Fitting a minibinder to an archaeal rubrerythrin domain

A surface that mixes charged and greasy side chains poses a double problem: a binder must cover the hydrocarbon without leaving nearby charges cut off from water and unpaired. Such a site, largely helical and rich in carboxylates, lay on the rubrerythrin diiron-binding domain-containing protein of a Thermoplasmatota archaeon.

Target sequence: MRNDVEEISFKELLGYSIEGEEVAHEAYMEISEKLSGLASDRFQNLAKDELDHKQKLLKLHEHEFGDKEYIIPKGEGFPPHEGDFIKIDTDKLNSLISTLESAIEAEKDAYELYYRLAEKIGKHSALFNYIALMEKGHQVSLEEEKEMYEEILKEKAKREDITIDELGFSRYE

Starting minibinder, 76 residues: MSIKEIIKRYLARRLVMLLRQQAGNPEPSDDDEEIIEELMKMSLEELFELLRELYRKGGNEEQAERIIEELREYIS

A model of the two together, with the target as the first chain:
């Protein structure tokens, strides 16, 4: 988010936030559908949370502006959502780690947005702080899951190397 | 660190988050590390059973079984 966010109308900021939640929801649903097991469960839960956030923001929009017809603002001050850039390549563990990395960046971007909104829009700061904390939790959970996969890969690589050394030659020589 | 210990640590962290969600308090807390340390004292099988219980309460025990099968495969 750019330094001049406070000069942008609340309606535009709220619409930007709502669209961001939709983008994240769609990406996480697509990822979960291409996965199974642990990772699929992770992205299903994230997608549910993003939909819940969108619904809360739409209710706020309806309360403040009389309808749920939010604006998708464009131009300076409204960069493309990081959720638009999430890599959806999940067939191998290395590809899953790359997908997790891009999802982590999307969650960081969302955290910063809601943190700044809570500071600038005091009237609704409780909601924005709540969502910001949820996004931070998402970031942490994704980082922990990524770390687990990385550590498993690293440990398996060590065991393979030890086995090769113990035999004194390459396994496929 | 063994793959078993890697998975135990991950499970302990995930269980803390799930417990918080079910209690209606999704926010991370400074107390999380103490709870994680207590969960790490449990066996892997005890952690798997706790995961099953939490998913059962959510009506999704079948998903917990798929997760557990996957984690066992990493260990073997």
């Amino acid at each position: 988010m750019r330094n001049d966010v406070e000069e942008i109308s609340f309606k535009e900021l709220l619409g930007y936030s709502i669209e961001g939640e939709e983008v994240a929801h769609e990406a996480y649903m697509e990822i979960s559908e291409k996965l199974s097991g642990l990772a699929s469960d992770r992205f299903q839960n994230l997608a549910k949370d993003e939909l819940d956030h969108k619904q809360k923001l739409l209710k706020l929009h309806e309360h403040e502006f009389g309808d749920k017809e939010y604006i998708i603002p464009k131009g300076e001050g409204f960069p493309p959502h990081e959720g638009d850039f999430i890599k959806i390549d999940t067939d191998k563990l290395n590809s899953l780690i790359s997908t997790l990395e891009s999802a982590i960046e999307a969650e960081k971007d969302a955290y910063e947005l809601y943190y700044r909104l809570a500071e600038k829009i005091g009237k609704h700061s409780a909601l924005f702080n709540y969502i910001a904390l949820m996004e931070k939790g998402h970031q942490v959970s994704l980082e922990e899951e990524k770390e687990m996969y990385e550590e498993i890969l690293k440990e398996k690589a060590k065991r393979e190397d030890i086995t090769i050394d113990e035999l004194g030659f390459s396994r496929y020589e | 660190m063994s793959i078993k210990e890697i998975i135990k640590r991950y499970l302990a962290r995930r269980l803390v988050m799930l417990l918080r969600q079910q209690a209606g308090n999704p926010e991370p807390s400074d107390d999380d590390e103490e709870i994680i340390e207590e969960l790490m004292k449990m066996s892997l099988e005890e952690l798997f059973e706790l995961l099953r219980e939490l998913y059962r309460k959510g009506g999704n025990e079948e998903q917990a079984e798929r997760i557990i099968e996957e984690l066992r495969e990493y260990i073997s």

All structures and binding outcomes here came from computation, and none from experiment. Each design carried a few swaps in the binder and was compared with the parent, the best design up to that point.

The first design combined I3→L and Q63→E. Binder I3 had rested against target E155 and K156, and Q63 against target D41. The pair was predicted to impair binding. Leucine additionally reached target I152 and R159, but the glutamate hardly met D41, perhaps because the two carboxylates repelled each other.

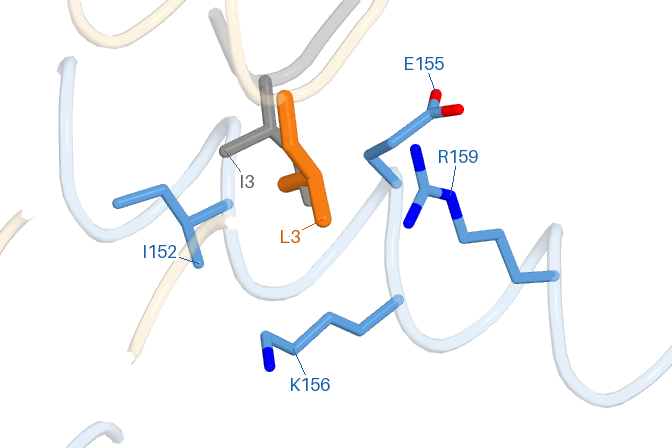
I3→L beside target I152, E155, K156 and R159, with the old side chain gray, the new one orange and target residues blue. Here and below, any dashes link polar atoms that lie close in one sampled model; the text goes by what most predictions agree on, which may be fewer bonds.

Next came R14→K, E70→M and L71→W. Binder R14 had formed salt bridges with target D41 and E145, E70 had hydrogen-bonded to the backbone of target L38, and L71 had touched target M148. A large predicted loss followed. The binder could not be placed reliably, so no contacts were available to explain it.

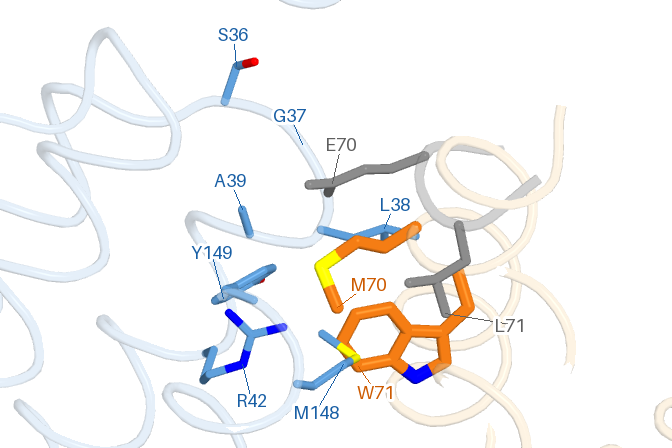
E70→M and L71→W near target G37, L38, M148 and Y149.

M1→E, R9→K and Y10→R changed two residues with little target contact and a tyrosine that lay against target L38, E144, E145 and M148, hydrogen-bonding to E145. This design was predicted to bind far worse. No dependable arrangement emerged, plausibly because the well-surrounded ring was gone.

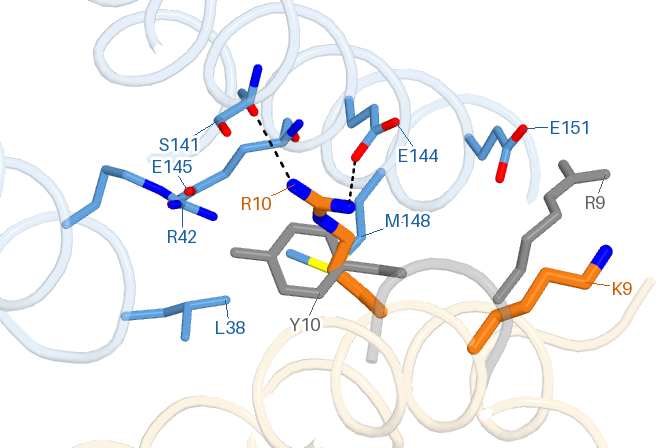
Y10→R and R9→K near target L38, E144, E145 and M148.

In the design with M1→D, Q21→R and E27→P, only the old methionine had even brushed the target, at E155. These swaps were predicted to improve binding, and all three passed into the new parent. Binder R21 leaned on target N45 and paired with target D49, while P27, in a loop, settled against target Y130 and L133. Either addition could have helped by widening the interface.

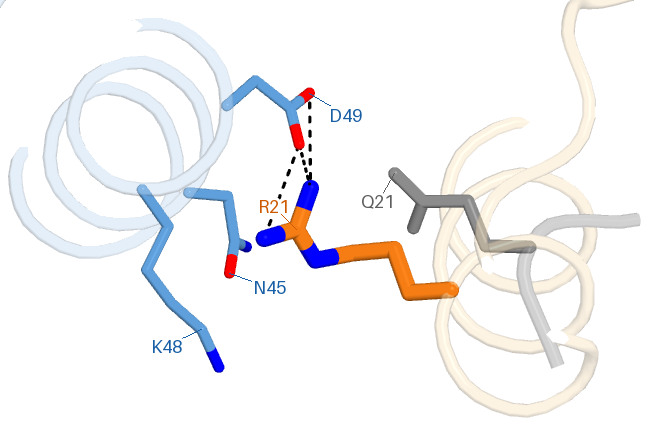
Q21→R beside target N45, K48 and D49.

Y10→L and P28→I replaced the ring lying on target L38, E145 and M148, and a proline that grazed target L133, M134 and G137. The predicted loss was large. Leucine touched target E145, M148 and Y149 but offered no hydrogen bond, and binder R14 lost its bridge to E145. That carboxylate may have been left covered without a partner.

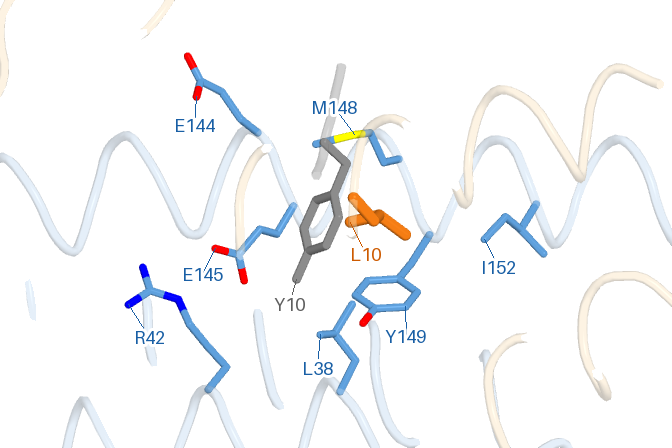
Y10→L among target L38, E145, M148 and Y149.

I3→V and Q63→T shortened a side chain touching target E155 and another that, in this parent, hydrogen-bonded to target D41. Predicted binding stayed about level, and the parent was kept. Both replacements retained those neighbors, although threonine made no hydrogen bond, suggesting that this bond mattered little.

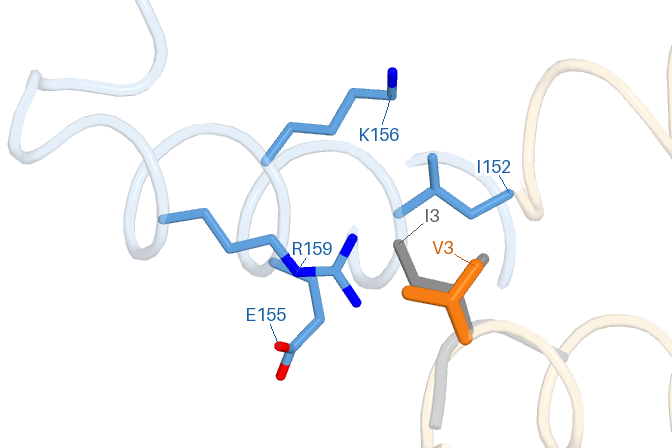
I3→V near target I152, E155, K156 and R159.

The next design paired I6→M with L71→F. Binder I6 had contacted target M148 and E151, and L71 had contacted target L38. The swaps were predicted to impair binding greatly. Those contacts survived and methionine added target E147, but binder R14 lost its bridge to target E145. The reshaped side chains may have disturbed the fit indirectly.

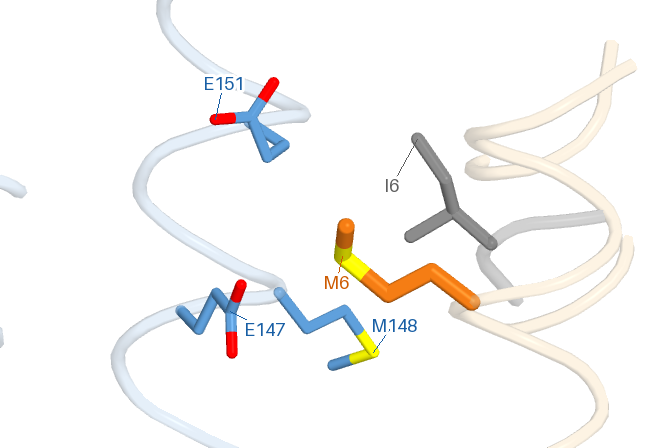
I6→M beside target E147, M148 and E151.

Q63→M and E70→Q altered the hydrogen-bond partners of target D41 and the target L38 backbone, respectively. There was no clear predicted gain or loss, so neither was adopted. Methionine lay against target G37 and D41, and glutamine preserved the backbone bond, which apparently needed no charge.

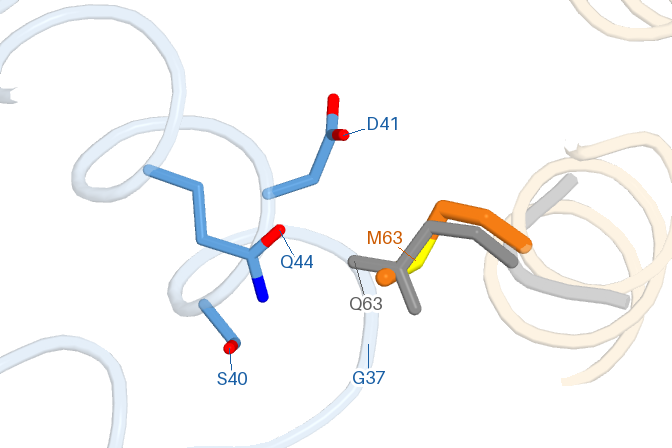
Q63→M near target G37, S40, D41 and Q44.

Y10→R was then combined with P27→F. The tyrosine had covered target L38, E145 and M148, and the proline target Y130 and L133. Much worse binding was predicted, with no trustworthy placement of the binder. That both designs containing R10 ended this way cast suspicion on the arginine, though it was never tested alone.

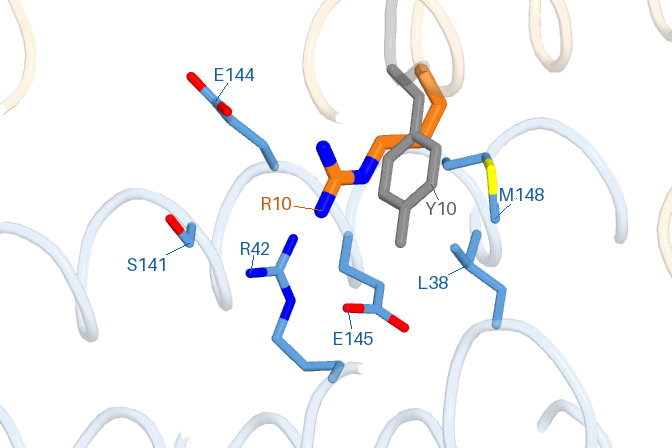
Y10→R among target L38, R42, E145 and M148.

R13→Y and Y74→F changed a salt-bridge partner of target E144 and a ring resting on target Y149 and I152. The result was a large predicted loss. Both new rings kept the old packing, but the bridge vanished, as did the polar bonds from binder Y10 and R14 to target E145. Removing a positive charge beside two glutamates seemed the likelier cause.

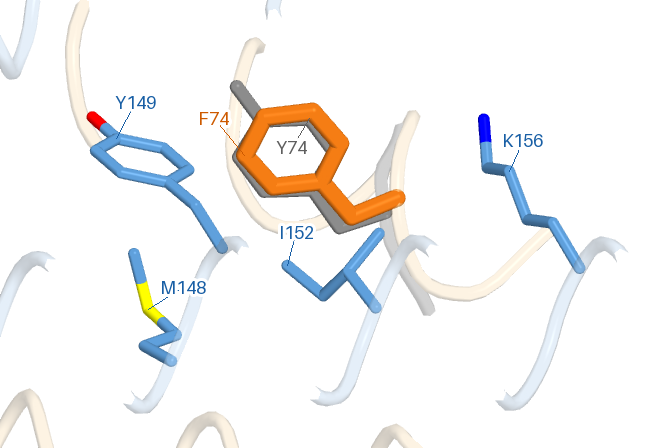
Y74→F beside target M148, Y149, I152 and K156.

Another design carried Y10→S and L18→M. Binder Y10 had spanned target L38, E145 and M148, whereas L18 had only skimmed target N45. It was predicted to bind far worse. Serine reached only M148, and methionine found no lasting contact. A hydroxyl without the ring's reach and bulk was probably insufficient.

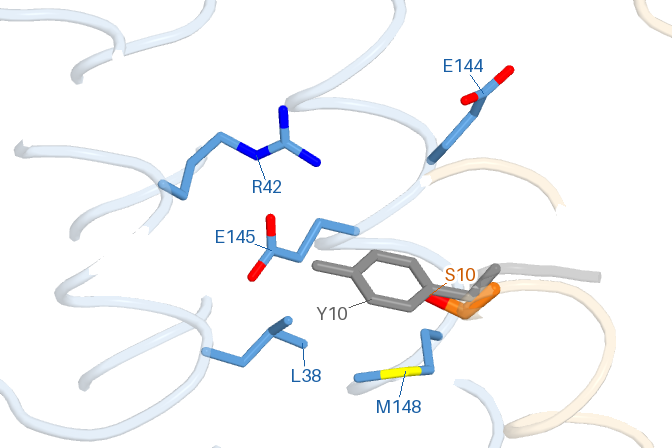
Y10→S near target L38, E145 and M148.

R13→K and Q63→M exchanged the arginine paired with target E144 and the glutamine bonded to target D41. Together they gave a predicted gain and became the parent. Lysine kept the salt bridge, methionine covered target G37 and D41, and binder S2 gained a hydrogen bond to target E155. Since M63 had made little difference alongside Q70, the benefit may have depended on the combination.

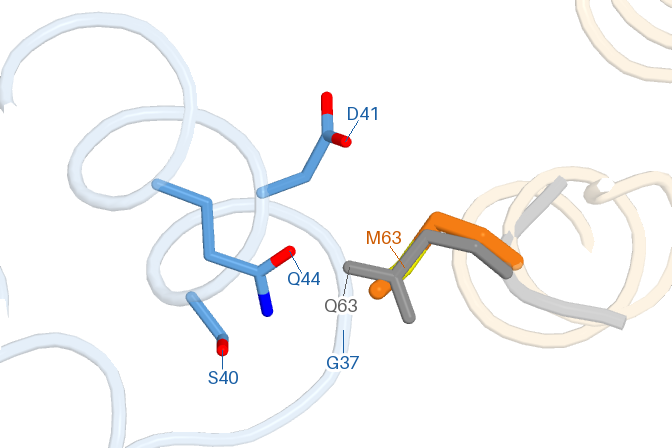
Q63→M beside target G37, S40, D41 and Q44.

R14→N and R66→H followed. Binder R14 had bridged target D41 and E145 and bonded to the target L38 backbone, while R66 had scarcely reached target G37. The swaps were predicted to impair binding severely. Asparagine touched target L38 and R42 but made none of those polar links, presumably being too short and uncharged. Histidine held no steady contact.

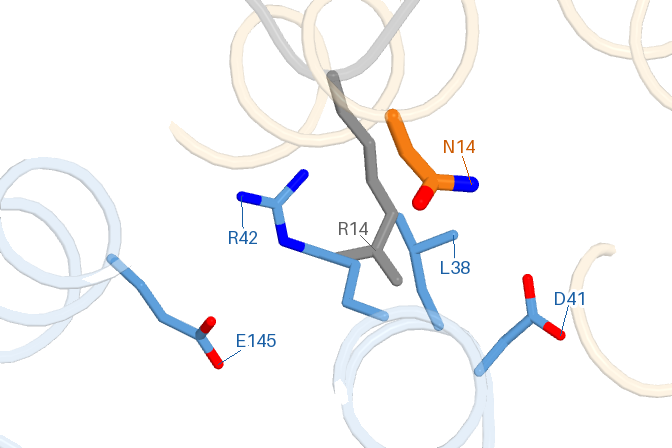
R14→N among target L38, D41, R42 and E145.

M17→E and R66→E replaced residues in marginal contact, the first with target R42 and N45, the second with target G37. This design was predicted to bind better and took over as parent. Binder E17 formed a salt bridge with target R42, and E66 hydrogen-bonded to the backbone of target G37. E17 may also have eased repulsion between target R42 and nearby binder R14, but the two swaps could not be credited separately.

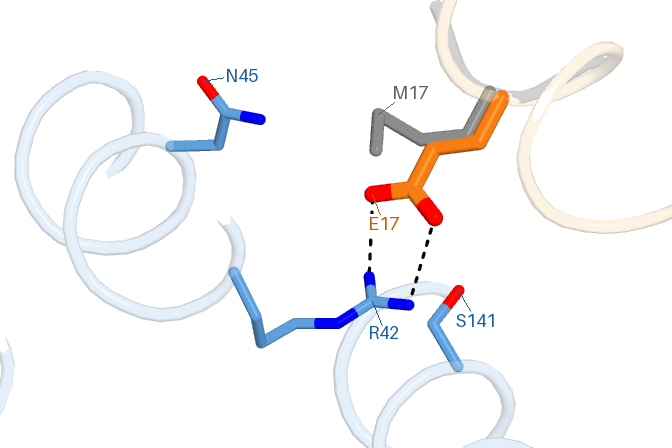
M17→E near target R42, N45 and S141.

E66→K and Y74→H altered that partner of target G37 and the tyrosine lying on target Y149 and I152, whose backbone bonded to target K156. A predicted loss resulted. Lysine merely brushed G37 and histidine retained only I152, so weakened contact at either position could have been responsible.

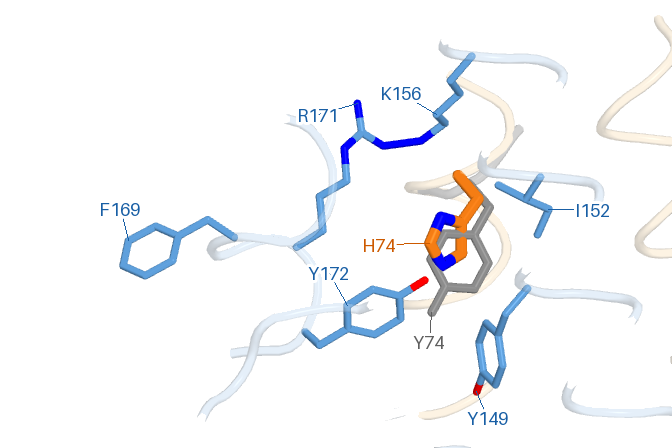
Y74→H beside target Y149, I152 and K156.

I7→A and I75→V trimmed one isoleucine touching target I152 and another with no regular target contact. Predicted binding was essentially unchanged, and the parent remained. Neither new residue engaged the target, but binder I6 now reached target I152, possibly compensating.

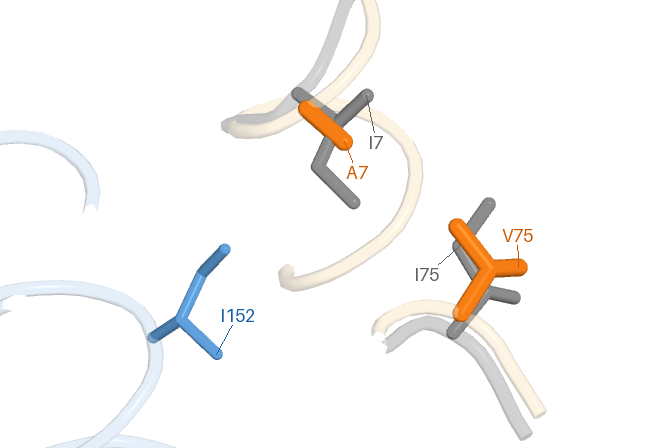
I7→A and I75→V with target I152.

R14→Y, E66→N and L71→P changed the arginine bridging target D41 and E145, the glutamate bonded to target G37, and a leucine grazing target L38. The design was predicted to bind much worse. The binder shifted, and tyrosine hydrogen-bonded to target D41 and N45 while the other two made no steady contact. Lost salt bridges and a proline within a helix were both plausible causes.

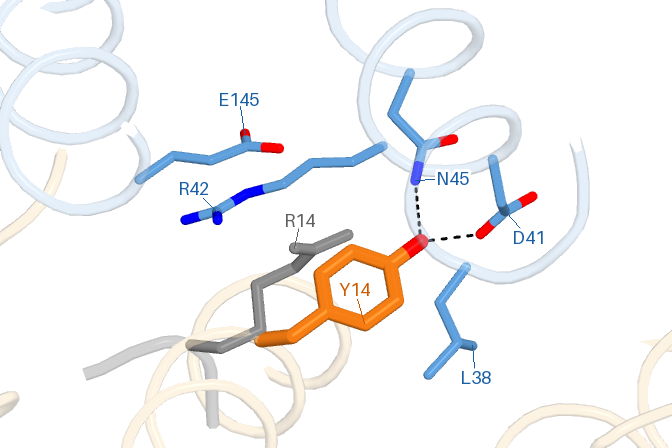
R14→Y among target L38, D41, R42, N45 and E145.

R9→Y and N25→Y replaced an arginine without a stable target partner and a loop asparagine that hydrogen-bonded to target D49 and, through its backbone, to target Y130. They were predicted to impair binding. Neither tyrosine settled on the target, and losing the loop's two bonds probably contributed.

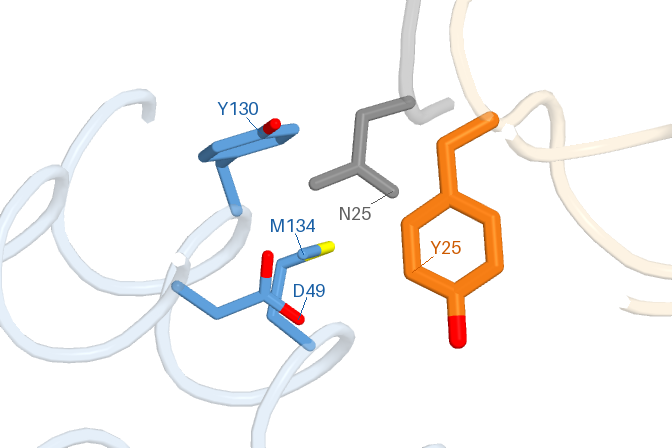
N25→Y near target D49, Y130 and M134.

The best design overall carried M1→D, R13→K, M17→E, Q21→R, E27→P, Q63→M and R66→E. Its interface was modelled with confidence, and it was predicted to bind far better than the starting minibinder.

Final sequence: DSIKEIIKRYLAKRLVELLRRQAGNPPPSDDDEEIIEELMKMSLEELFELLRELYRKGGNEEMAEEIIEELREYIS

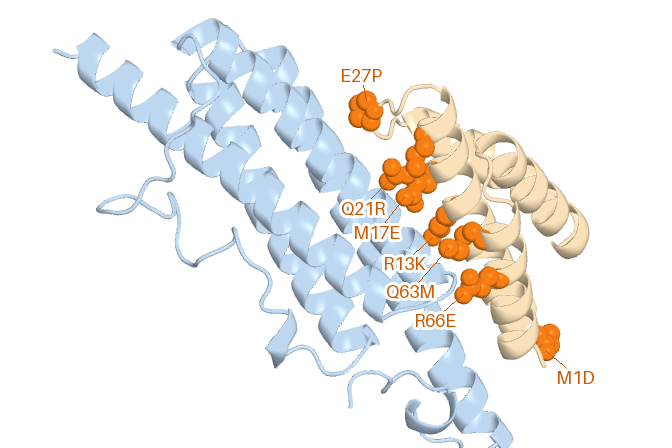
The final complex, with the target pale blue, the binder pale orange and side chains that differ from the start as orange spheres.

The predictions favored an interface centered on the binder's first helix: tyrosine at 10 to cover target L38 and M148 while bonding to target E145, arginine at 14 to bridge target D41 and E145, and a positive side chain at 13 beside target E144. Around this center they favored glutamate at 17 for target R42, arginine at 21 and asparagine at 25 for target D49, and proline at 27 against target Y130 and L133. On the fourth helix, methionine at 63 and glutamate at 66 suited the region around target G37, and tyrosine at 74 covered target Y149 and I152.

Because swaps always came in groups, these preferences remained inferences. Smaller side chains were tolerated at binder positions 3 and 7, but every design replacing Y10 or R14 suffered a large predicted loss. The predictions also argued against placing an acid at 63 beside target D41, and against changes, even distant ones, that deprived target E145 of its polar partners.